User: The target is a metal-dependent transcriptional regulator from Methanomicrobiales.

Target sequence: MQSGEEEVSPRKAEYLKYILESEGCVKTTDIAHNFGISPSTGTKAIREMAEAGLLFHTPYAGAILTEKGEHIAQFIQRRHRILALLLSHYGFTPGEACAEVKRFEHHVSRDAVNRICASLGHPMMSVCGRIKHEEGCCIESTE

Starting minibinder: DREQLIEIVRRFERQFRRQGNNSSEFFREIREILRRGGSKRKIIRELRKLKRGLSGRKYRVLRRIIKLLIRYLEDNQ

Modelled complex:
Amino acid sequence: MQSGEEEVSPRKAEYLKYILESEGCVKTTDIAHNFGISPSTGTKAIREMAEAGLLFHTPYAGAILTEKGEHIAQFIQRRHRILALLLSHYGFTPGEACAEVKRFEHHVSRDAVNRICASLGHPMMSVCGRIKHEEGCCIESTE
Amino acid sequence: DREQLIEIVRRFERQFRRQGNNSSEFFREIREILRRGGSKRKIIRELRKLKRGLSGRKYRVLRRIIKLLIRYLEDNQ
């Protein structure tokens, strides 16, 4: 029983989340531009994610989330938004919450995310956007 | 360049197929739209029409391929 989250570095997790929020596709240069990194660094990350089955990639055209990549990106986004909402209850502004969550979110398990989600009342909105619940993410916490 | 766009579509189709997916009829339709040619606006309009007809989760990846092609056409000056 593999978890794709275990194979994704923090940096690649940010890229997958960005691609998801960009309607599931990005041009070849979009990663480098958005994250302020070199084009070669961005292209290398895209190729590595494509080799892992997370993206379809055509050089000079761009990259597109696969179903596997979308599943992982959706969890990464939900985790971020739930954790940012949690921190906002403890005196963090939205920007502060988002920045702080990025420091540690990669270590937070699906089970922990689901328990926090339940304790917050299965929220539909975070300080950084709508929370998209999947049946798997809330099944244990509701029953 | 039409031939380059058709090759981009073929490369996406090969990757799509490697993951066990089969939508060859829709990839053929995309290539046919590109082969007929015309203005960029005409091609984009036809691609949008095809995308609108691909509803549901089953075609989500294919819709993203079409969206990327449209972005490519819009951004090339």

Model: Every structure and binding outcome here is a computed prediction, not a measurement.

User: What does the binder swap V61G do in round 1?

Model: V61, in helix 4, rests on target F56. The modelled interface is essentially unchanged, so the starting design remains the baseline. Glycine only grazes target I64, but binder F16 now packs there, perhaps offsetting the missing side chain.

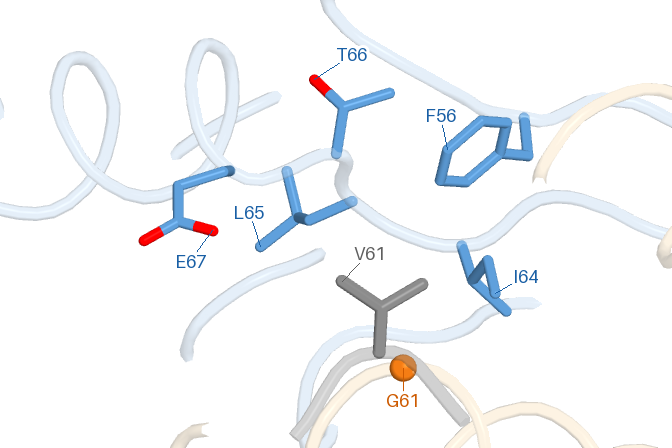
V61G near target F56 and I64, with the old side chain gray, the new residue orange and target residues blue. Here and below, any dashes link polar atoms that lie close in one sampled model; the discussion ignores those that don't recur across predictions.

User: What about R64K and L68A in round 2?

Model: In helix 4, R64 touches target E23, G24 and I64 and salt-bridges E70, while L68 covers target C25, K27, G62 and I64. The pair gives a predicted loss. Lysine keeps the salt bridge but drops a hydrogen bond to the target's E23 backbone, and alanine reaches only I64. Reduced packing is a plausible cause, though neither swap is isolated.

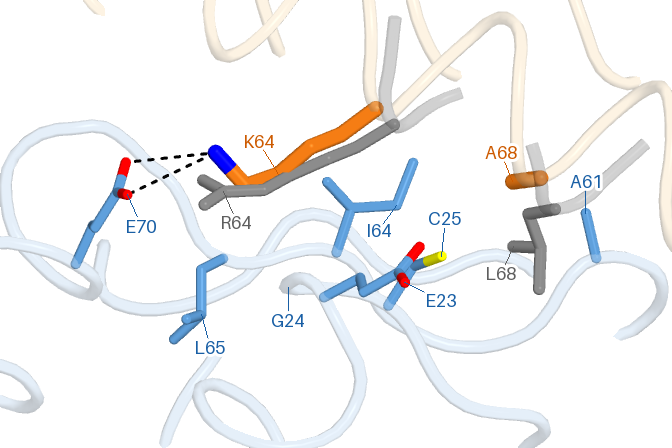
R64K and L68A beside target E23, C25, I64 and E70.

User: Round 3 pairs F16H with D75E. What happens?

Model: F16, in helix 1, lies against target F56, and D75, in helix 4, salt-bridges target K27. The prediction holds level, and the baseline stays. Histidine barely reaches F56, while glutamate preserves the bridge, suggesting that either acidic side chain serves.

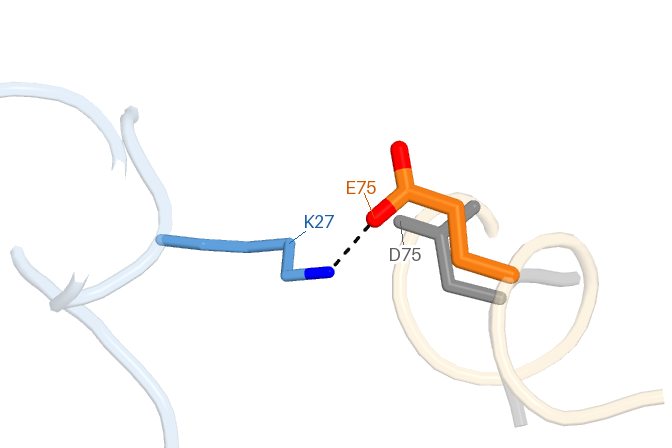
D75E beside target K27.

User: And I8S, F12Q and R64K in round 4?

Model: In helix 1, I8 meets target T58 and A61, and F12 spans target F56, H57, T58 and I64. R64 pairs with target E70. The modelled interface deteriorates. Serine touches target Y60, glutamine hydrogen-bonds to it while retaining only T58, and lysine lacks the E70 bridge. The polar replacements probably cover this largely nonpolar patch poorly.

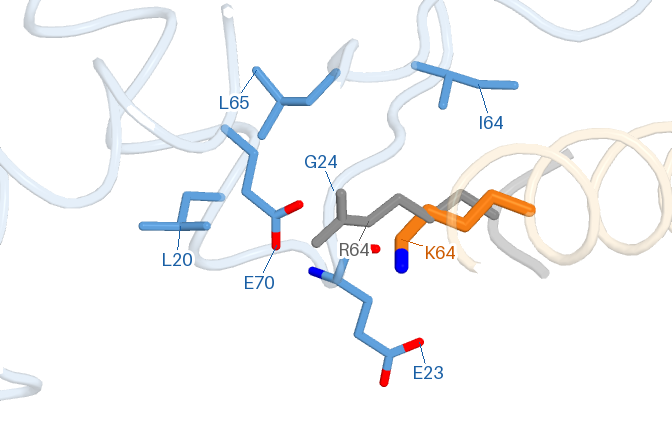
R64K among target E23, G24, I64 and E70.

User: How do I8Y, I65V and L68P fare in round 5?

Model: I8 contacts target T58 and A61, I65 touches target I64, and L68 covers the patch around target C25. The predicted loss is large. No reliable pose emerges, so the new contacts are unknown. Proline may disrupt helix 4, although the other swaps could contribute.

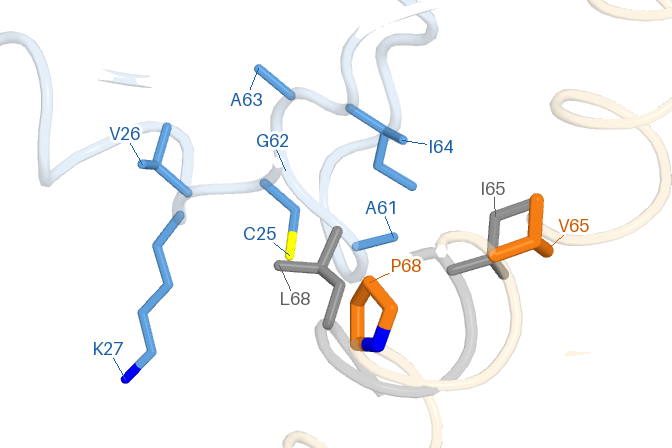
L68P and I65V with target C25, K27 and I64.

User: Round 6 brings I8R and L68Q. What follows?

Model: Both original side chains are hydrophobic, with I8 on target T58 and A61, and L68 on target C25, K27, G62 and I64. The result is a predicted loss. Arginine shifts to target Y60, and glutamine hydrogen-bonds to the target backbone at V26 and A61. Those bonds may not repay the cost of burying a polar group.

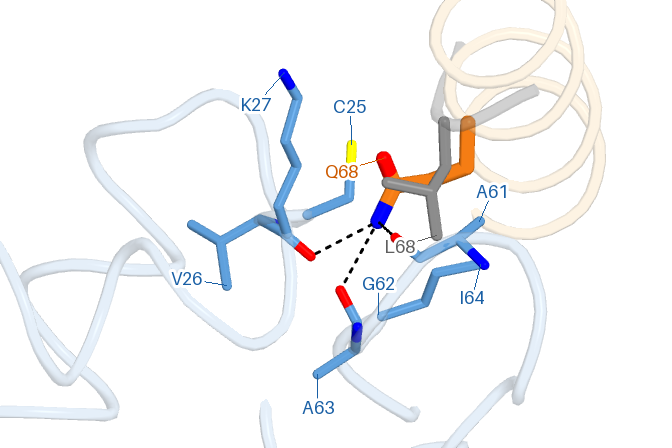
L68Q near target C25, V26, A61 and I64.

User: What does K67I do in round 7?

Model: K67, in helix 4, touches target C25 and forms a salt bridge with E23. The modelled interface improves, and K67I enters the baseline. Isoleucine keeps only the C25 contact, while binder R64 gains a hydrogen bond to the target's L65 backbone. An uncharged side chain may sit more comfortably against cysteine, even at the cost of a salt bridge.

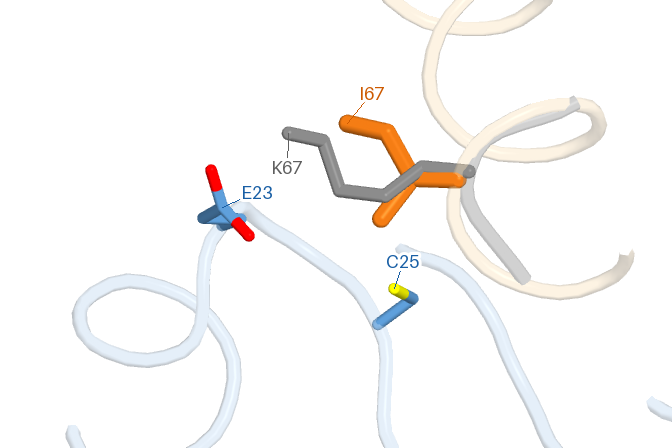
K67I beside target E23 and C25.

User: How about F16Y, I67Q and R71I in round 8?

Model: F16 meets target F56, and I67 meets target C25. R71, in helix 4, bonds to the target backbone at S22 and C25 and salt-bridges E23. There is no clear predicted change, so none is kept. Tyrosine and glutamine preserve their positions' contacts, while I71 trades the polar bonds for packing on target K27, which may compensate.

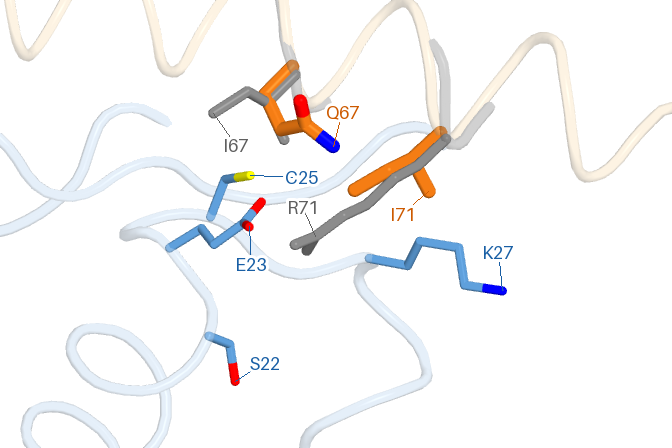
R71I and I67Q near target S22, E23, C25 and K27.

User: Round 9 has R11Y and R71W. What is predicted?

Model: R11, in helix 1, leans on target T58, and R71 engages target S22, E23 and C25. The design ties with the baseline, which stays. Tyrosine bonds to the target's H57 backbone as binder Q15 loses that bond, and tryptophan lies across target C25, V26 and K27. These exchanges seem to cancel.

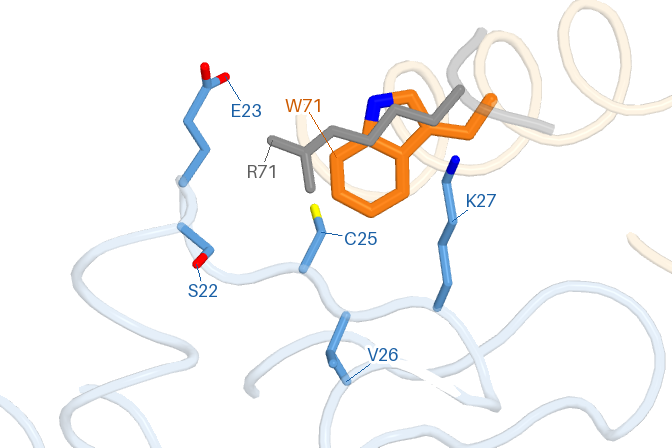
R71W alongside target C25, V26 and K27.

User: And R11T, R60Y and R71Y in round 10?

Model: R11 touches target T58, while R60 and R71, in helix 4, salt-bridge target E70 and E23 respectively. Here the modelled interface deteriorates. Threonine keeps T58, the binder's new Y60 hydrogen-bonds to target L65 and E70, and Y71 bonds to target S22. Neutral hydrogen bonds may be poor substitutes for both charge pairs together.

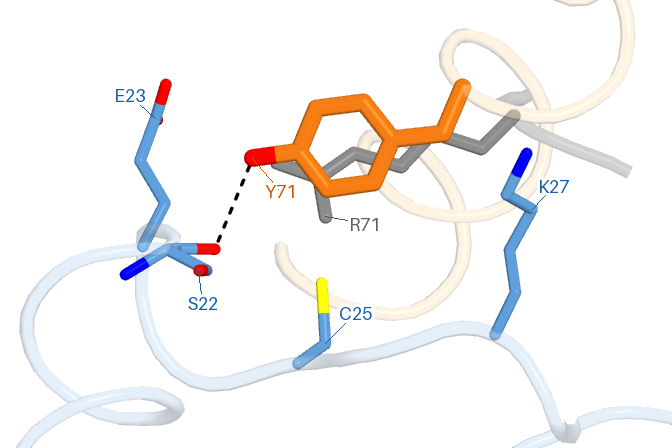
R71Y with target S22, E23, C25 and K27.

User: What comes of V61F in round 11?

Model: In the current baseline, V61 contacts target F56 and T66. The prediction barely moves, so valine stays. Phenylalanine meets target F56 and I64, but binder F16 loses F56, suggesting that the ring merely redistributes packing.

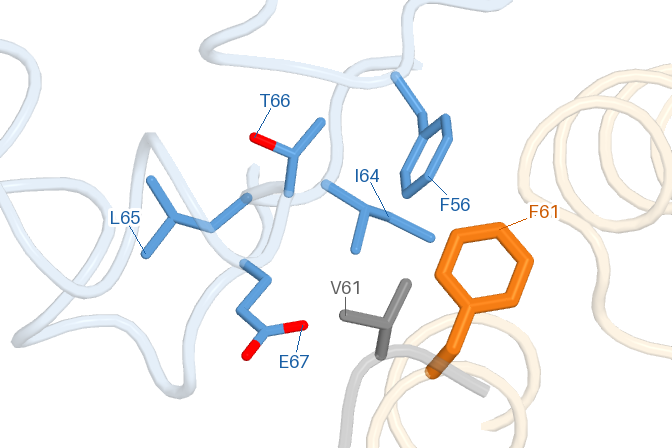
V61F near target F56, I64 and T66.

User: Round 12 combines F12Y, V61I and I67F. How does it go?

Model: F12 spans target F56, H57, T58 and I64, V61 meets target F56 and T66, and I67 touches target C25. A predicted loss follows. Tyrosine gives up H57 and bonds to the target's G62 backbone, while the other replacements keep their partners. Binder R71 loses its bonds to target S22 and E23, which may contribute.

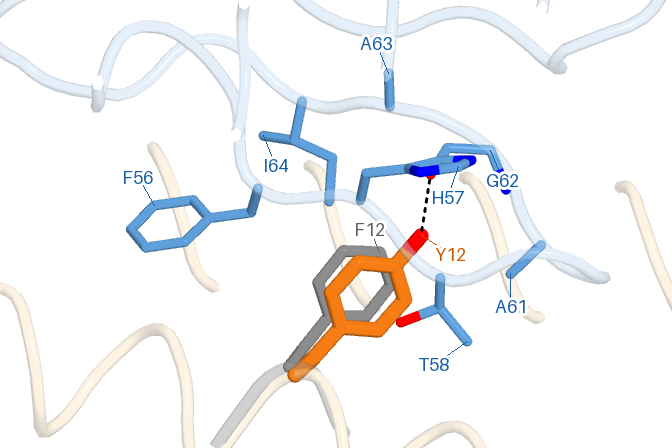
F12Y among target F56, H57, T58, G62 and I64.

User: What about F12Y with F16Q in round 13?

Model: Both phenylalanines press on target F56. The modelled interface comes out about even, and the baseline stands. Tyrosine leaves target F56 and H57 and bonds to G62, while glutamine only brushes F56. The contacts do not explain why this is tolerated.

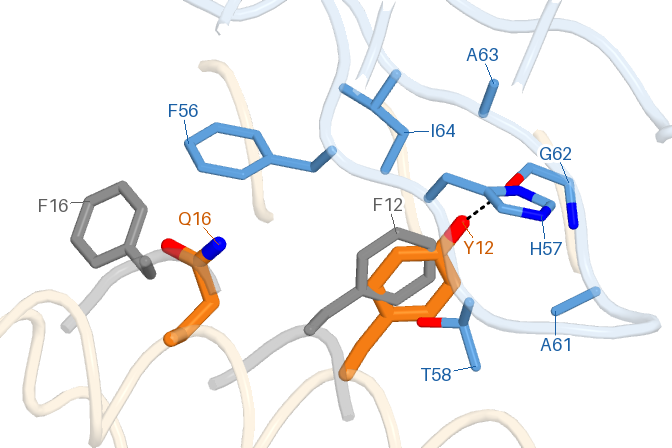
F12Y and F16Q near target F56, T58, G62 and I64.

User: And F12Y alone in round 14?

Model: F12 again starts against target F56, H57, T58 and I64. The swap brings a predicted loss. Tyrosine bonds to the target's G62 backbone but loses F56 and H57. Its hydroxyl may draw the ring out of place, though round 13 suggests that the cost depends on neighboring residues.

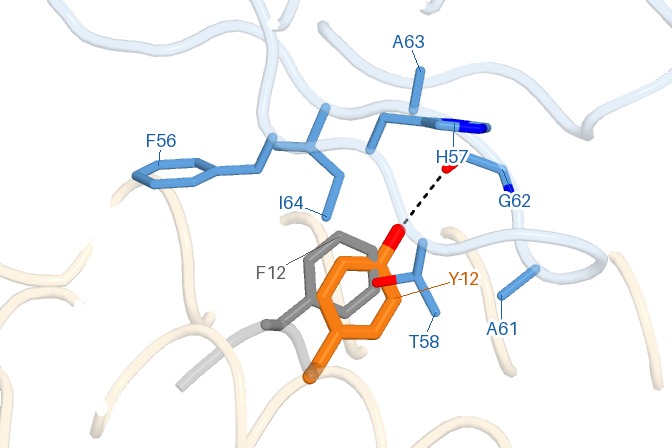
F12Y with target F56, H57 and G62.

User: Round 15 introduces Q19A, N21H and L50Y. What happens?

Model: Q19, in helix 1, touches target F56 and T66. Neither N21, in a loop, nor L50, in helix 3, contacts the target consistently. Together the swaps yield a predicted gain, and all join the baseline. Alanine keeps F56, histidine skims it, and tyrosine makes no lasting contact. Binder F16 adds target I64, and binder I67 adds target E23, so the helices may settle better, but no single swap can be credited.

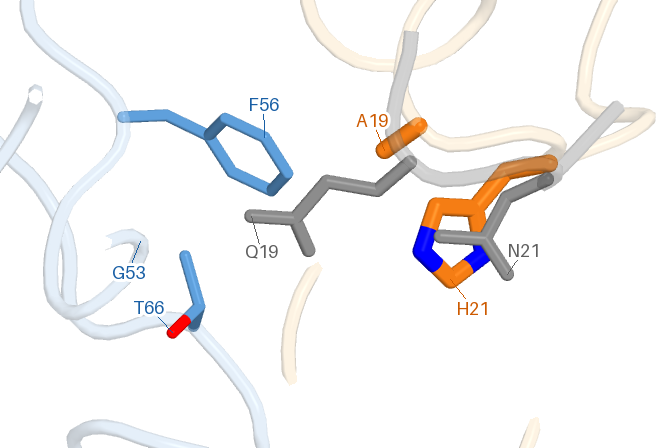
Q19A and N21H near target G53, F56 and T66.

User: What does Q4M do in round 16?

Model: Q4, in helix 1, has no stable target partner. The prediction is much the same, so glutamine remains. Methionine just grazes target Y60, probably too lightly to matter.

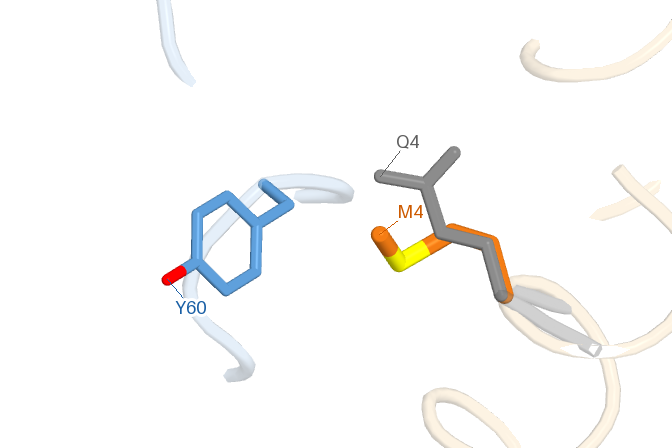
Q4M beside target Y60.

User: How do Q15V, R64H and L68F fare in round 17?

Model: Q15 touches target F56 and bonds to the H57 backbone, R64 bonds to target L65 and E70, and L68 covers target C25, K27 and G62. The modelled interface deteriorates. Valine loses the backbone bond, histidine hydrogen-bonds to target E23 and E70 without a salt bridge, and phenylalanine adds target A61. Weaker polar anchoring may outweigh that extra packing.

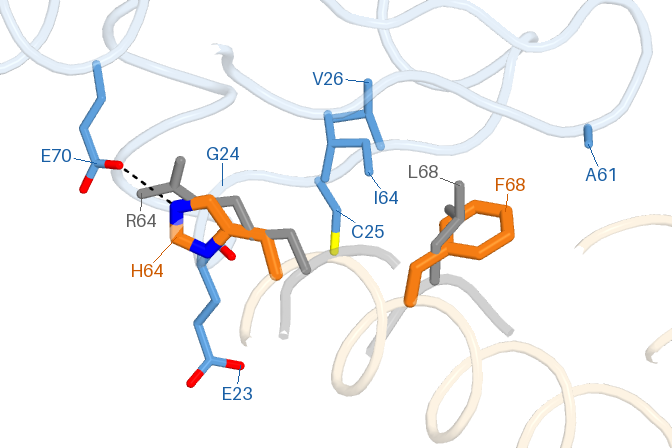
R64H and L68F among target E23, C25, A61 and E70.

User: Round 18 pairs R11Q with I65V. What results?

Model: R11 rests on target T58, and I65 on target I64. The modelled interface improves, so both swaps carry forward. Glutamine keeps T58 and valine scarcely reaches I64, while binder L68 gains target A63 and binder Y72 gains target Y60. Smaller side chains may let neighbors move closer, though their effects cannot be separated.

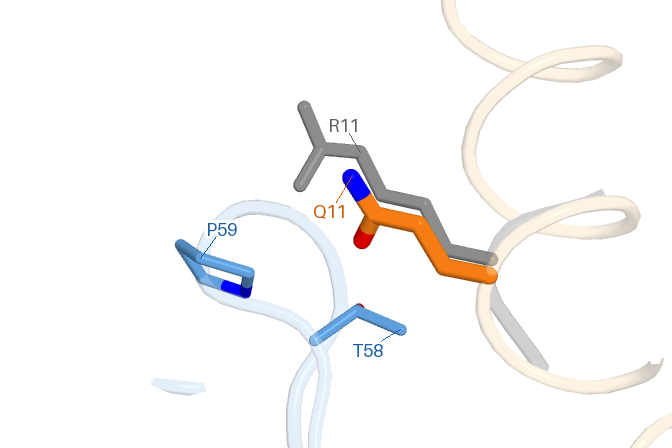
R11Q beside target T58 and P59.

User: And R57D in round 19?

Model: R57, in helix 4, makes no persistent target contact. The predicted outcome is neutral, leaving the baseline in place. Aspartate also finds no partner, which probably explains why reversing the charge matters little.

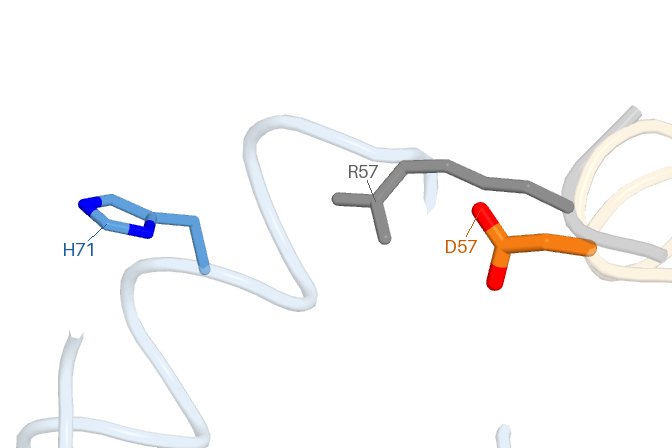
R57D with target H71.

User: Which design is best overall, and what does this target want?

Model: The round 18 baseline, carrying R11Q, Q19A, N21H, L50Y, I65V and K67I, shows a large predicted gain over the start.

Its sequence is: DREQLIEIVRQFERQFRRAGHNSSEFFREIREILRRGGSKRKIIRELRKYKRGLSGRKYRVLRRVIILLIRYLEDNQ

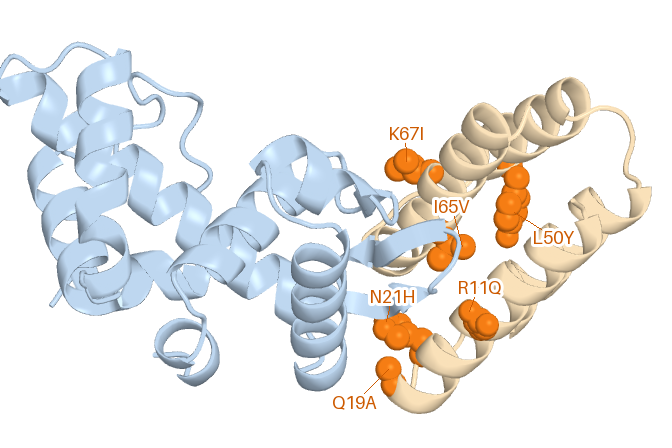
The final complex, with the target pale blue, the binder pale orange and side chains that differ from the start as orange spheres.

The predictions favor hydrophobic packing from helices 1 and 4: binder I8 on target T58 and A61, F12 on target F56, T58 and I64, and L68 on the patch around target C25 and I64. Around these, they favor an uncharged residue at binder position 67 against target C25, Q15 bonding to the target's H57 backbone, and R60 and R64 pairing with target E70. Binder positions 16, 61 and 71 appear more flexible, and either acid at 75 pairs with target K27.

The predictions argue against proline in helix 4, small or polar replacements at binder positions 8 and 68, added polarity at 12, and removing the salt bridges to target E70. Most of that evidence comes from combined swaps, so the preferences at individual positions remain inferences.